# Substitutions in a minibinder against a phosphoesterase

The target, a phosphoesterase from Oenococcus oeni (possibly one domain of it): MQPDLLVFGGDLISGPMPLETLDLIYDLKSKYRTASVLGNNDQDIIDSYENKKLSLSNKAQEQIKWVTRLLNEKQILDLKDMPININVGKYFFCHAIADDNRTIFTQKTRISNIKQLFLEVISPFIICGHTHLQFKLKIGSQQIINAGSVGMPFSDKKGAQWLWIENNNFQFRRTLFDEDIAIKNMKNSDFPFVNQFIEEYVKNTVKVRTGYKILRRLEENNRLRK

The starting binder, 80 residues long: SLSTLDLSDDDRDRIVALALNAWPVGSKRARVEWTDPDGEERTASVDFGSGAVESNSDEDKRALAAVLAAIVGADRSSSR

This is the structural model for those sequences.
Amino acid sequence: MQPDLLVFGGDLISGPMPLETLDLIYDLKSKYRTASVLGNNDQDIIDSYENKKLSLSNKAQEQIKWVTRLLNEKQILDLKDMPININVGKYFFCHAIADDNRTIFTQKTRISNIKQLFLEVISPFIICGHTHLQFKLKIGSQQIINAGSVGMPFSDKKGAQWLWIENNNFQFRRTLFDEDIAIKNMKNSDFPFVNQFIEEYVKNTVKVRTGYKILRRLEENNRLRK
Amino acid sequence: SLSTLDLSDDDRDRIVALALNAWPVGSKRARVEWTDPDGEERTASVDFGSGAVESNSDEDKRALAAVLAAIVGADRSSSR
Repeated sequence: MQPDLLVFGGDLISGPMPLETLDLIYDLKSKYRTASVLGNNDQDIIDSYENKKLSLSNKAQEQIKWVTRLLNEKQILDLKDMPININVGKYFFCHAIADDNRTIFTQKTRISNIKQLFLEVISPFIICGHTHLQFKLKIGSQQIINAGSVGMPFSDKKGAQWLWIENNNFQFRRTLFDEDIAIKNMKNSDFPFVNQFIEEYVKNTVKVRTGYKILRRLEENNRLRK
Repeated sequence: SLSTLDLSDDDRDRIVALALNAWPVGSKRARVEWTDPDGEERTASVDFGSGAVESNSDEDKRALAAVLAAIVGADRSSSR
């Protein structure tokens, strides 16, 4: 059973193995029909390449700049061609919310606020990511489904998180991989703060409760700035 | 552009959606776990070296192995 479409939900090449990830993405594009949406990390890489100011911590800026230095102009242009959102039949795909790739919401966000974030979307199914939490949420006649994260899931169980969609059924799937091999490959990279990354996201995982605490704080800070 | 993509409500449209965030490239084996629409716990495993696939489902094991390989990557290529 092969997928009819493979959708990349953004943040394609963050982390210690950006070129290896691009090679896999290009290989997948040769084998499957694909679509992509632009994530906030992808935008930060583009901005870094164009020497724009990054609104990130010093650690995060160093990591983004490291990834950017590995890329050529064609790879940057490929990132720039990714849309913020796409419609595919009855499915609407975006990274975060309908019209930007940075705004945070969770299933604990007030329903009226969530409706505003997708006001112009008529599709019955909305697929997003960004917050690294898998969830399904019913809002009126629509469903919002978060696919989670492959490399940095907020989860009580280890494994790469992804979404299988088949005839209006949304299956949260989790892939266990060779952690020792992944750690060895990452340690062989020059990725800034790679040992901290391995400890936080590969040897351990951010638990759901911790993830919510982080996201609720970030969501509240965004509102206060308005 | 997606203007040429023809997915219909009456077909069994099979879509994989994923947000990557630091993809853990290089695995030699992978195991997928999920709950199917009937509530049954499912698993599938692939060995990328031998191509062996094992599953507790009647689903096409080779198609599932290709998706698993795509999601966590093969164990080589960039070392050339």

The binder's second strand formed backbone hydrogen bonds with target Leu5, Val7, Leu163 and Ile165, and its third strand paired with target Arg174 and Leu176. The loop between those binder strands ran past target His132, Val150 and the helix bearing Leu24, while a binder helix lay against target Trp162.

All structures and substitution effects were inferred by computer modelling, and none was measured. Each mutant was made from the baseline, the best design up to that point, and compared with it.

## Mutant 1

The first substitution was valine 32 to phenylalanine, in the binder's third strand, where valine rested against target Trp162 and Arg173. It rendered the binder far less potent in predicted binding. The ring kept Trp162 but exchanged Arg173 for target Thr175, and binder Trp34 lost its hydrogen bond to target Gln171. The added bulk probably disturbed the strand's fit.

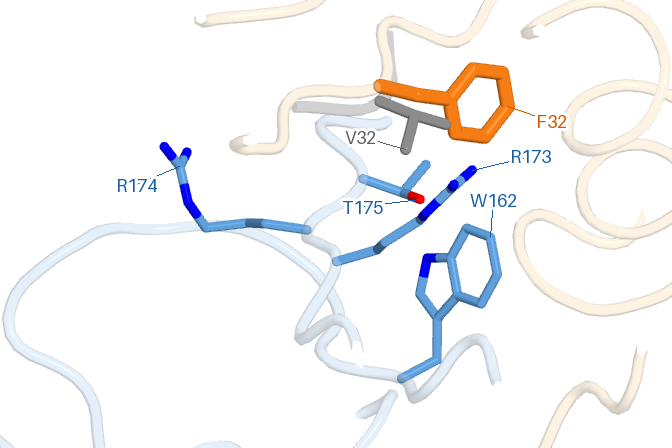
Valine 32 (gray) to phenylalanine (orange), with target Trp162, Arg173 and Thr175 in blue. In every panel, a dashed line is a polar contact in that particular model; the description keeps to bonds found in a majority of the models.

## Mutant 2

This binder combined leucine 20 to lysine, glutamate 33 to glutamine and leucine 68 to lysine. Leu20, in the long loop, touched target Leu12 and Ile25; Glu33 formed a salt bridge with target Arg174; and helical Leu68 grazed target Trp162 and Thr175. Predicted affinity trailed the baseline's by a wide margin, and the complex could not be modelled reliably. Placing charges against nonpolar surfaces or removing the salt bridge could each have contributed.

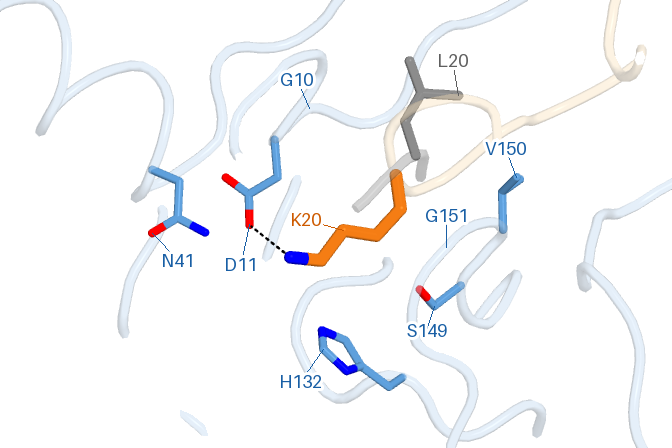
Leucine 20 to lysine, near target Gly10, Asp11, Val150 and Gly151.

## Mutant 3

In the binder's helix, alanine 70 to methionine replaced a residue touching target Leu28. Checked computationally, it looked like an even trade. Methionine also reached target Tyr32, suggesting spare room but little reward for filling it. The baseline stood.

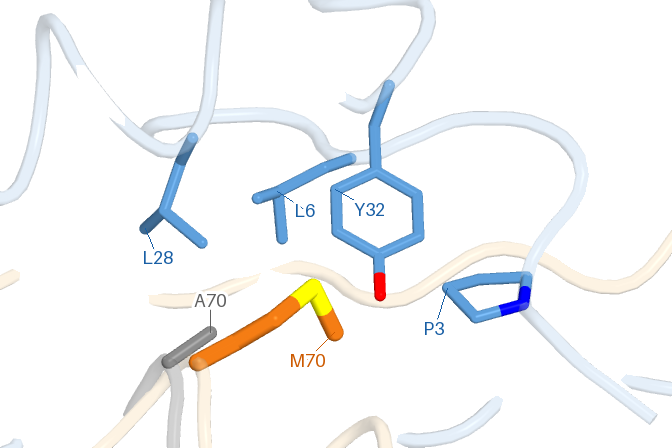
Alanine 70 to methionine, near target Leu28 and Tyr32.

## Mutant 4

The binder received threonine 4 to tryptophan, isoleucine 15 to tryptophan and aspartate 60 to leucine. Thr4 had no steady contact, second-strand Ile15 lay against target Leu5, Tyr91 and Ile165, and Asp60 hydrogen-bonded to the backbone of target Met1. Next to the baseline, this mutant was predicted to bind far worse. Binder Trp4 gained nonpolar contacts and Leu60 met target Trp164, but Trp15 kept only its backbone pairing. Its ring may have been too large for isoleucine's niche, though no mutant isolated it.

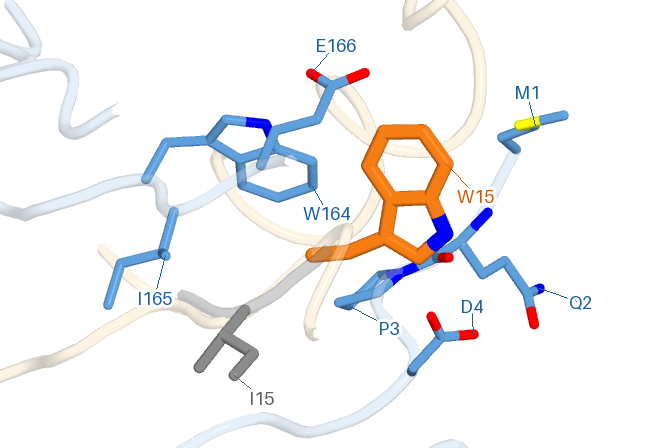
Isoleucine 15 to tryptophan, near target Trp164, Ile165 and Glu166.

## Mutant 5

Valine 16 to threonine altered the binder's second strand where it met target Pro3, Leu6, Trp162 and Trp164. The substitution produced looser predicted binding than the baseline's. Threonine kept the backbone pairing but lost Pro3. The two side chains are similar in shape, so the likely cost was a hydroxyl group in nonpolar surroundings.

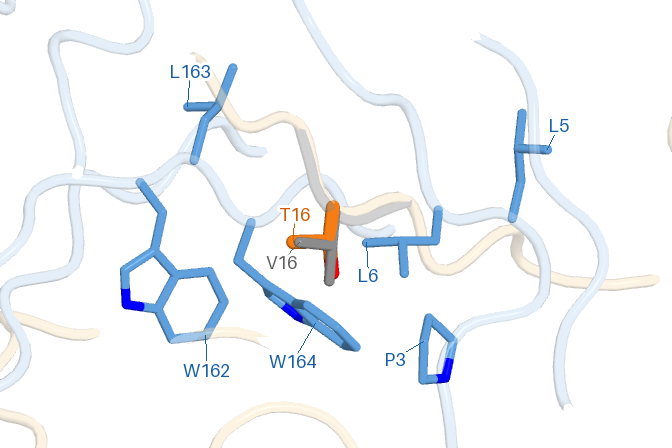
Valine 16 to threonine, among target Pro3, Leu6, Trp162 and Trp164.

## Mutant 6

Leucine 5 to phenylalanine changed a first-strand binder residue touching target Leu5, Arg33 and Val88. Predicted engagement of the target was essentially unchanged. Phenylalanine kept those partners and added backbone pairing with target Asn87, so either hydrophobic side chain apparently served. Leucine was retained.

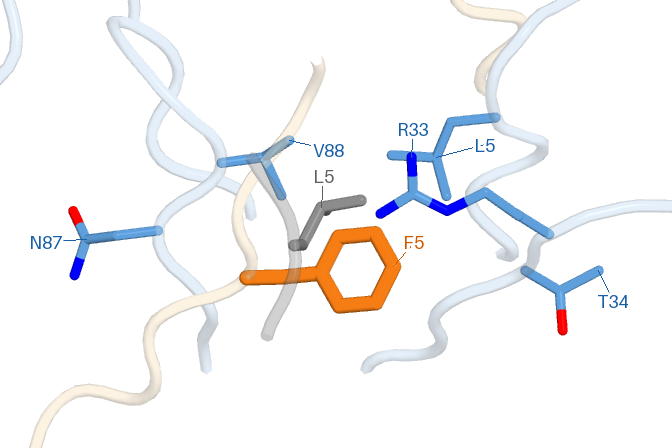
Leucine 5 to phenylalanine, near target Leu5, Arg33 and Val88, with the old binder laid onto the new pose.

## Mutant 7

In the binder's long loop, alanine 19 to glutamine replaced a residue whose only contact was backbone pairing with target Val150. It rendered the binder more potent in predicted binding. Glutamine kept that pairing, reached target His95 and Gly129, and hydrogen-bonded to target His132 and the His130 backbone. Its amide probably satisfied polar groups beyond alanine's reach. This mutant became the baseline.

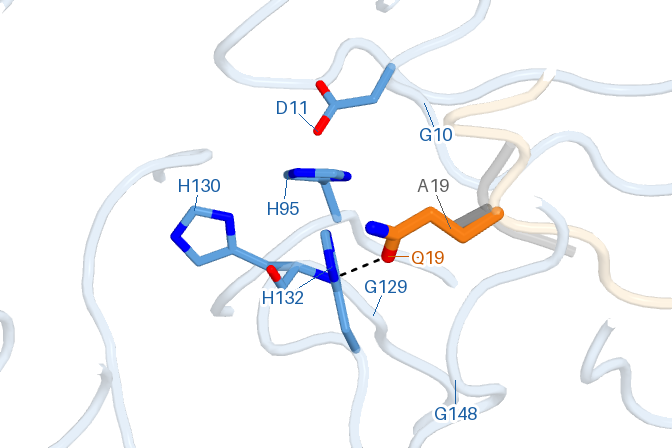
Alanine 19 to glutamine, near target His95, Gly129, His130 and His132.

## Mutant 8

The binder's substitutions were leucine 7 to methionine, arginine 14 to phenylalanine and isoleucine 71 to methionine. Leu7 touched target Val88, second-strand Arg14 formed a salt bridge with target Glu166, and helical Ile71 touched target Trp162. Predicted affinity roughly equalled the baseline's. The methionines preserved those contacts, while Phe14 gave up the salt bridge, kept its backbone bonds and gained target Gln2 and Pro3. Gains and losses may have cancelled, and none of the substitutions was kept.

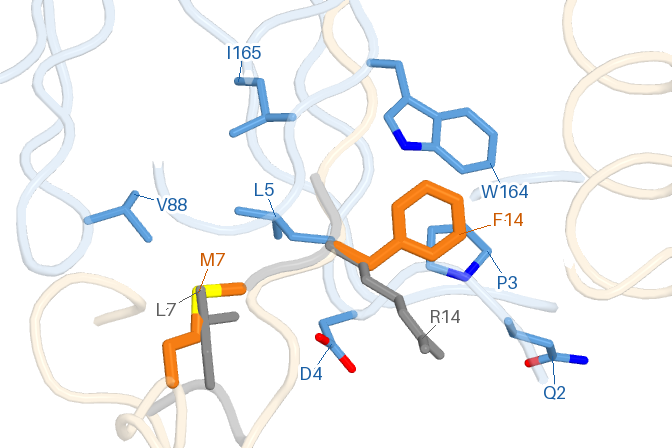
Arginine 14 to phenylalanine and leucine 7 to methionine, near target Pro3, Leu5, Val88 and Trp164.

## Mutant 9

Serine 1 to methionine, aspartate 11 to glycine and valine 25 to phenylalanine all fell in binder loops. Ser1 had no steady contact, Asp11 brushed target Asn167, and Val25 touched target Phe177 and Ala182. In the computed comparison, the combination looked like an upgrade. Binder Met1 remained free, Gly11 paired with the backbone of target Asn167, and Phe25 lay against target Met17, Glu20, Thr21 and Leu24. Glycine's flexibility and the ring's broad face were both plausible causes, but were not tested apart. All three substitutions entered the baseline.

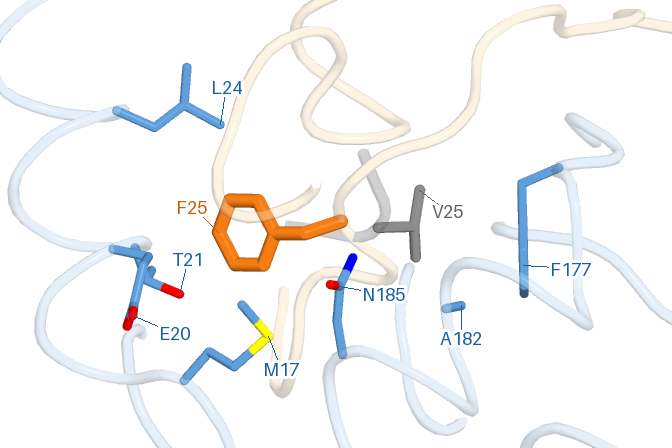
Valine 25 to phenylalanine, near target Met17, Glu20, Thr21, Leu24 and Phe177.

## Mutant 10

Aspartate 60 to tryptophan replaced a binder loop residue that by now only skimmed target Met1. Next to the baseline, the mutant was predicted to bind worse. Tryptophan contacted target Met1, Trp164 and Arg173, but binder Glu59 lost its salt bridge to that arginine. The ring may have displaced a more useful interaction than it supplied.

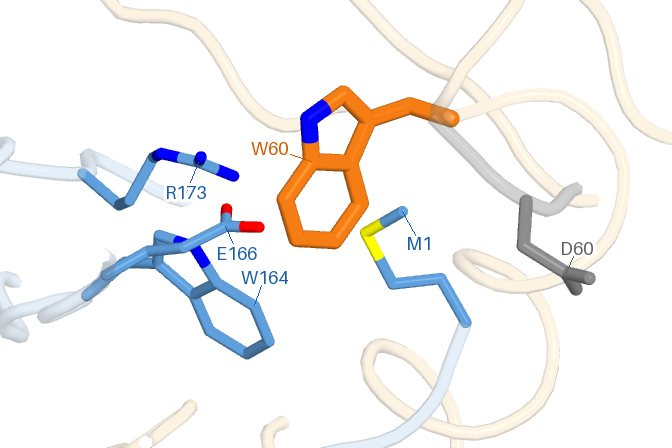
Aspartate 60 to tryptophan, near target Met1, Trp164 and Arg173, with the old binder laid onto the new pose.

## Mutant 11

This binder carried threonine 4 to tryptophan, glycine 26 to tyrosine and tryptophan 34 to aspartate. Thr4 lacked a steady partner, Gly26 grazed target Ile181 and Asn185, and third-strand Trp34 lay against target Gln171 and Arg173, hydrogen-bonding to the former. Together they produced much looser predicted binding than the baseline's. Binder Trp4 reached target Arg33 and Ala35, and Tyr26 reached target Met17 and Glu20, but Asp34 made only faint contact. Losing the large ring at 34 was a plausible cause, although Trp4 had also appeared in the much poorer mutant 4.

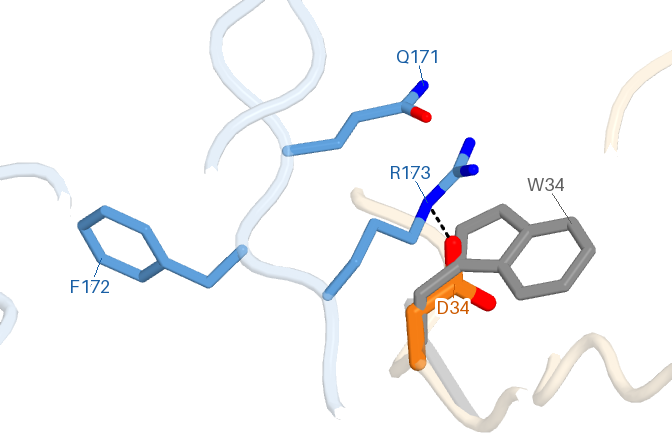
Tryptophan 34 to aspartate, beside target Gln171, Phe172 and Arg173.

## Mutant 12

Tryptophan 23 to glutamine changed a residue in the binder's long loop that touched target Thr21, Leu24, Ile25 and Leu28. The predicted outcome for target engagement was an improvement. Glutamine kept only Leu24, while binder Leu18 gained target Trp162 and binder Ala22 gained target Met152. The contacts did not clearly explain the gain; perhaps a smaller side chain let the loop settle. This mutant became the baseline.

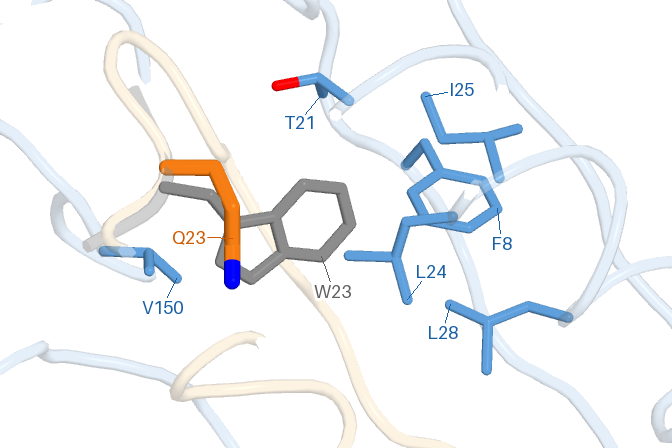
Tryptophan 23 to glutamine, near target Thr21, Leu24, Ile25 and Leu28.

## Mutant 13

Glutamate 33 to aspartate shortened the binder's salt-bridge partner for target Arg174. It left the binder neither more nor less potent in predicted binding. The salt bridge and backbone pairing both survived, suggesting that either acid could reach the arginine. Glutamate stayed.

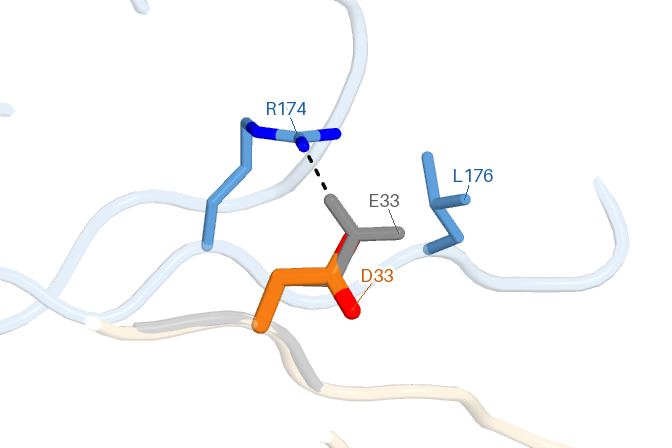
Glutamate 33 to aspartate, beside target Arg174 and Leu176.

## Mutant 14

Arginine 12 to leucine replaced a binder loop residue in marginal contact with target Asp4 and Asn167. Predicted affinity about matched the baseline's. Leucine settled against target Asp4 and Leu5, but binder Leu5 lost target Leu5 and Val88, so one contact patch may simply have replaced another. The substitution was not kept.

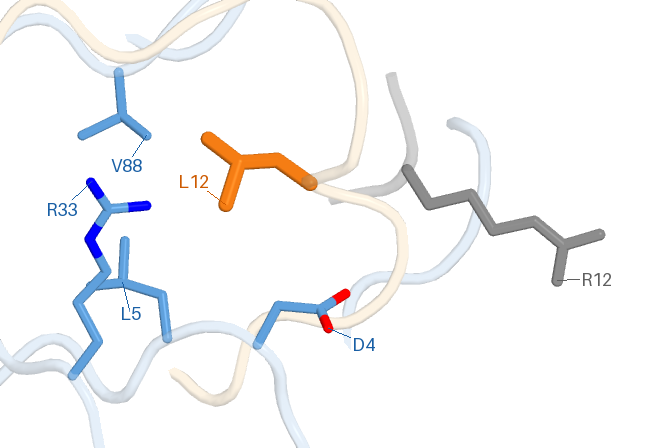
Arginine 12 to leucine, near target Asp4, Leu5 and Val88, with the old binder laid onto the new pose.

## Mutant 15

Threonine 35 to histidine altered a third-strand binder residue that scarcely reached target Gln171. Checked computationally, it appeared to make no difference. Histidine was equally remote, probably leaving it little influence on the interface. The baseline stood.

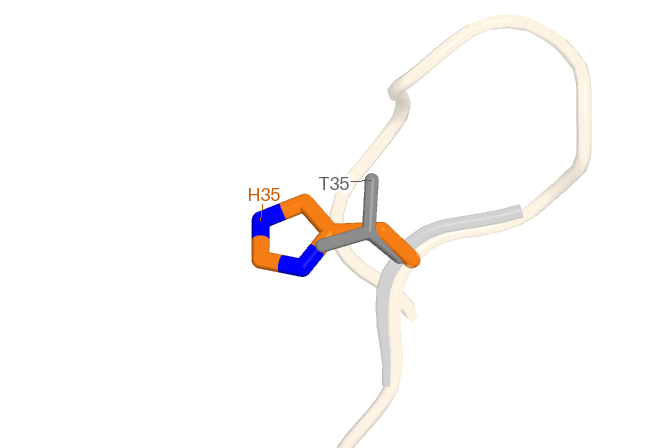
Threonine 35 to histidine, with no target residue close enough to draw.

## Mutant 16

Aspartate 6 to glutamate lengthened a binder loop residue that brushed target Arg33. Next to the baseline, the mutant was predicted to bind about equally well. It gained a backbone hydrogen bond to Arg33, and binder Arg14 switched its salt bridge from target Glu166 to target Asp4. These shifts apparently balanced, and aspartate stayed.

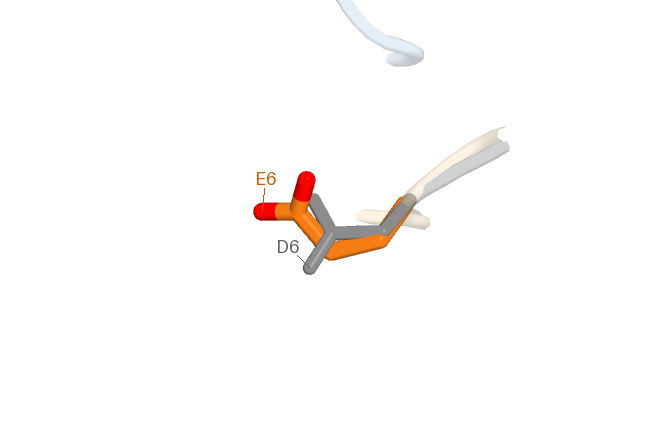
Aspartate 6 to glutamate, with no target residue close enough to draw.

## What the target wanted from a binder

The best design was mutant 12, predicted to bind far better than the starting binder, with a confidently modelled interface. It carried serine 1 to methionine, aspartate 11 to glycine, alanine 19 to glutamine, tryptophan 23 to glutamine and valine 25 to phenylalanine.

Its sequence: MLSTLDLSDDGRDRIVALQLNAQPFGSKRARVEWTDPDGEERTASVDFGSGAVESNSDEDKRALAAVLAAIVGADRSSSR

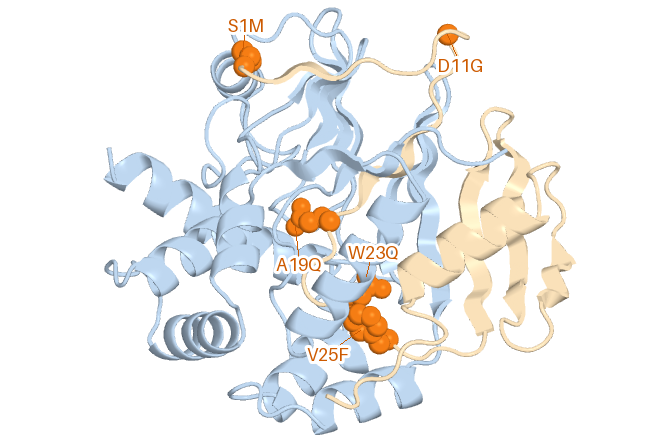
The final complex, with the target pale blue, the binder pale orange and side chains that differ from the start as orange spheres.

The predictions favored backbone pairing along the binder's second and third strands, with compact nonpolar side chains at 16 and 32 near target Trp162. In the long loop they favored glutamine at 19, hydrogen-bonding to target His130 and His132, and glutamine over tryptophan at 23. Either acid served at 33 opposite target Arg174. Support for binder Gly11, Ile15, Leu20, Phe25 and Trp34 came only from combined substitutions and was less certain.

The predictions disfavored a hydroxyl at binder position 16 and large rings at 32 or 60, while the substitutions at 5, 6, 12, 35 and 70 made little difference. Overall, they favored side chains matched to the local space and polarity over those that merely touched more of the target.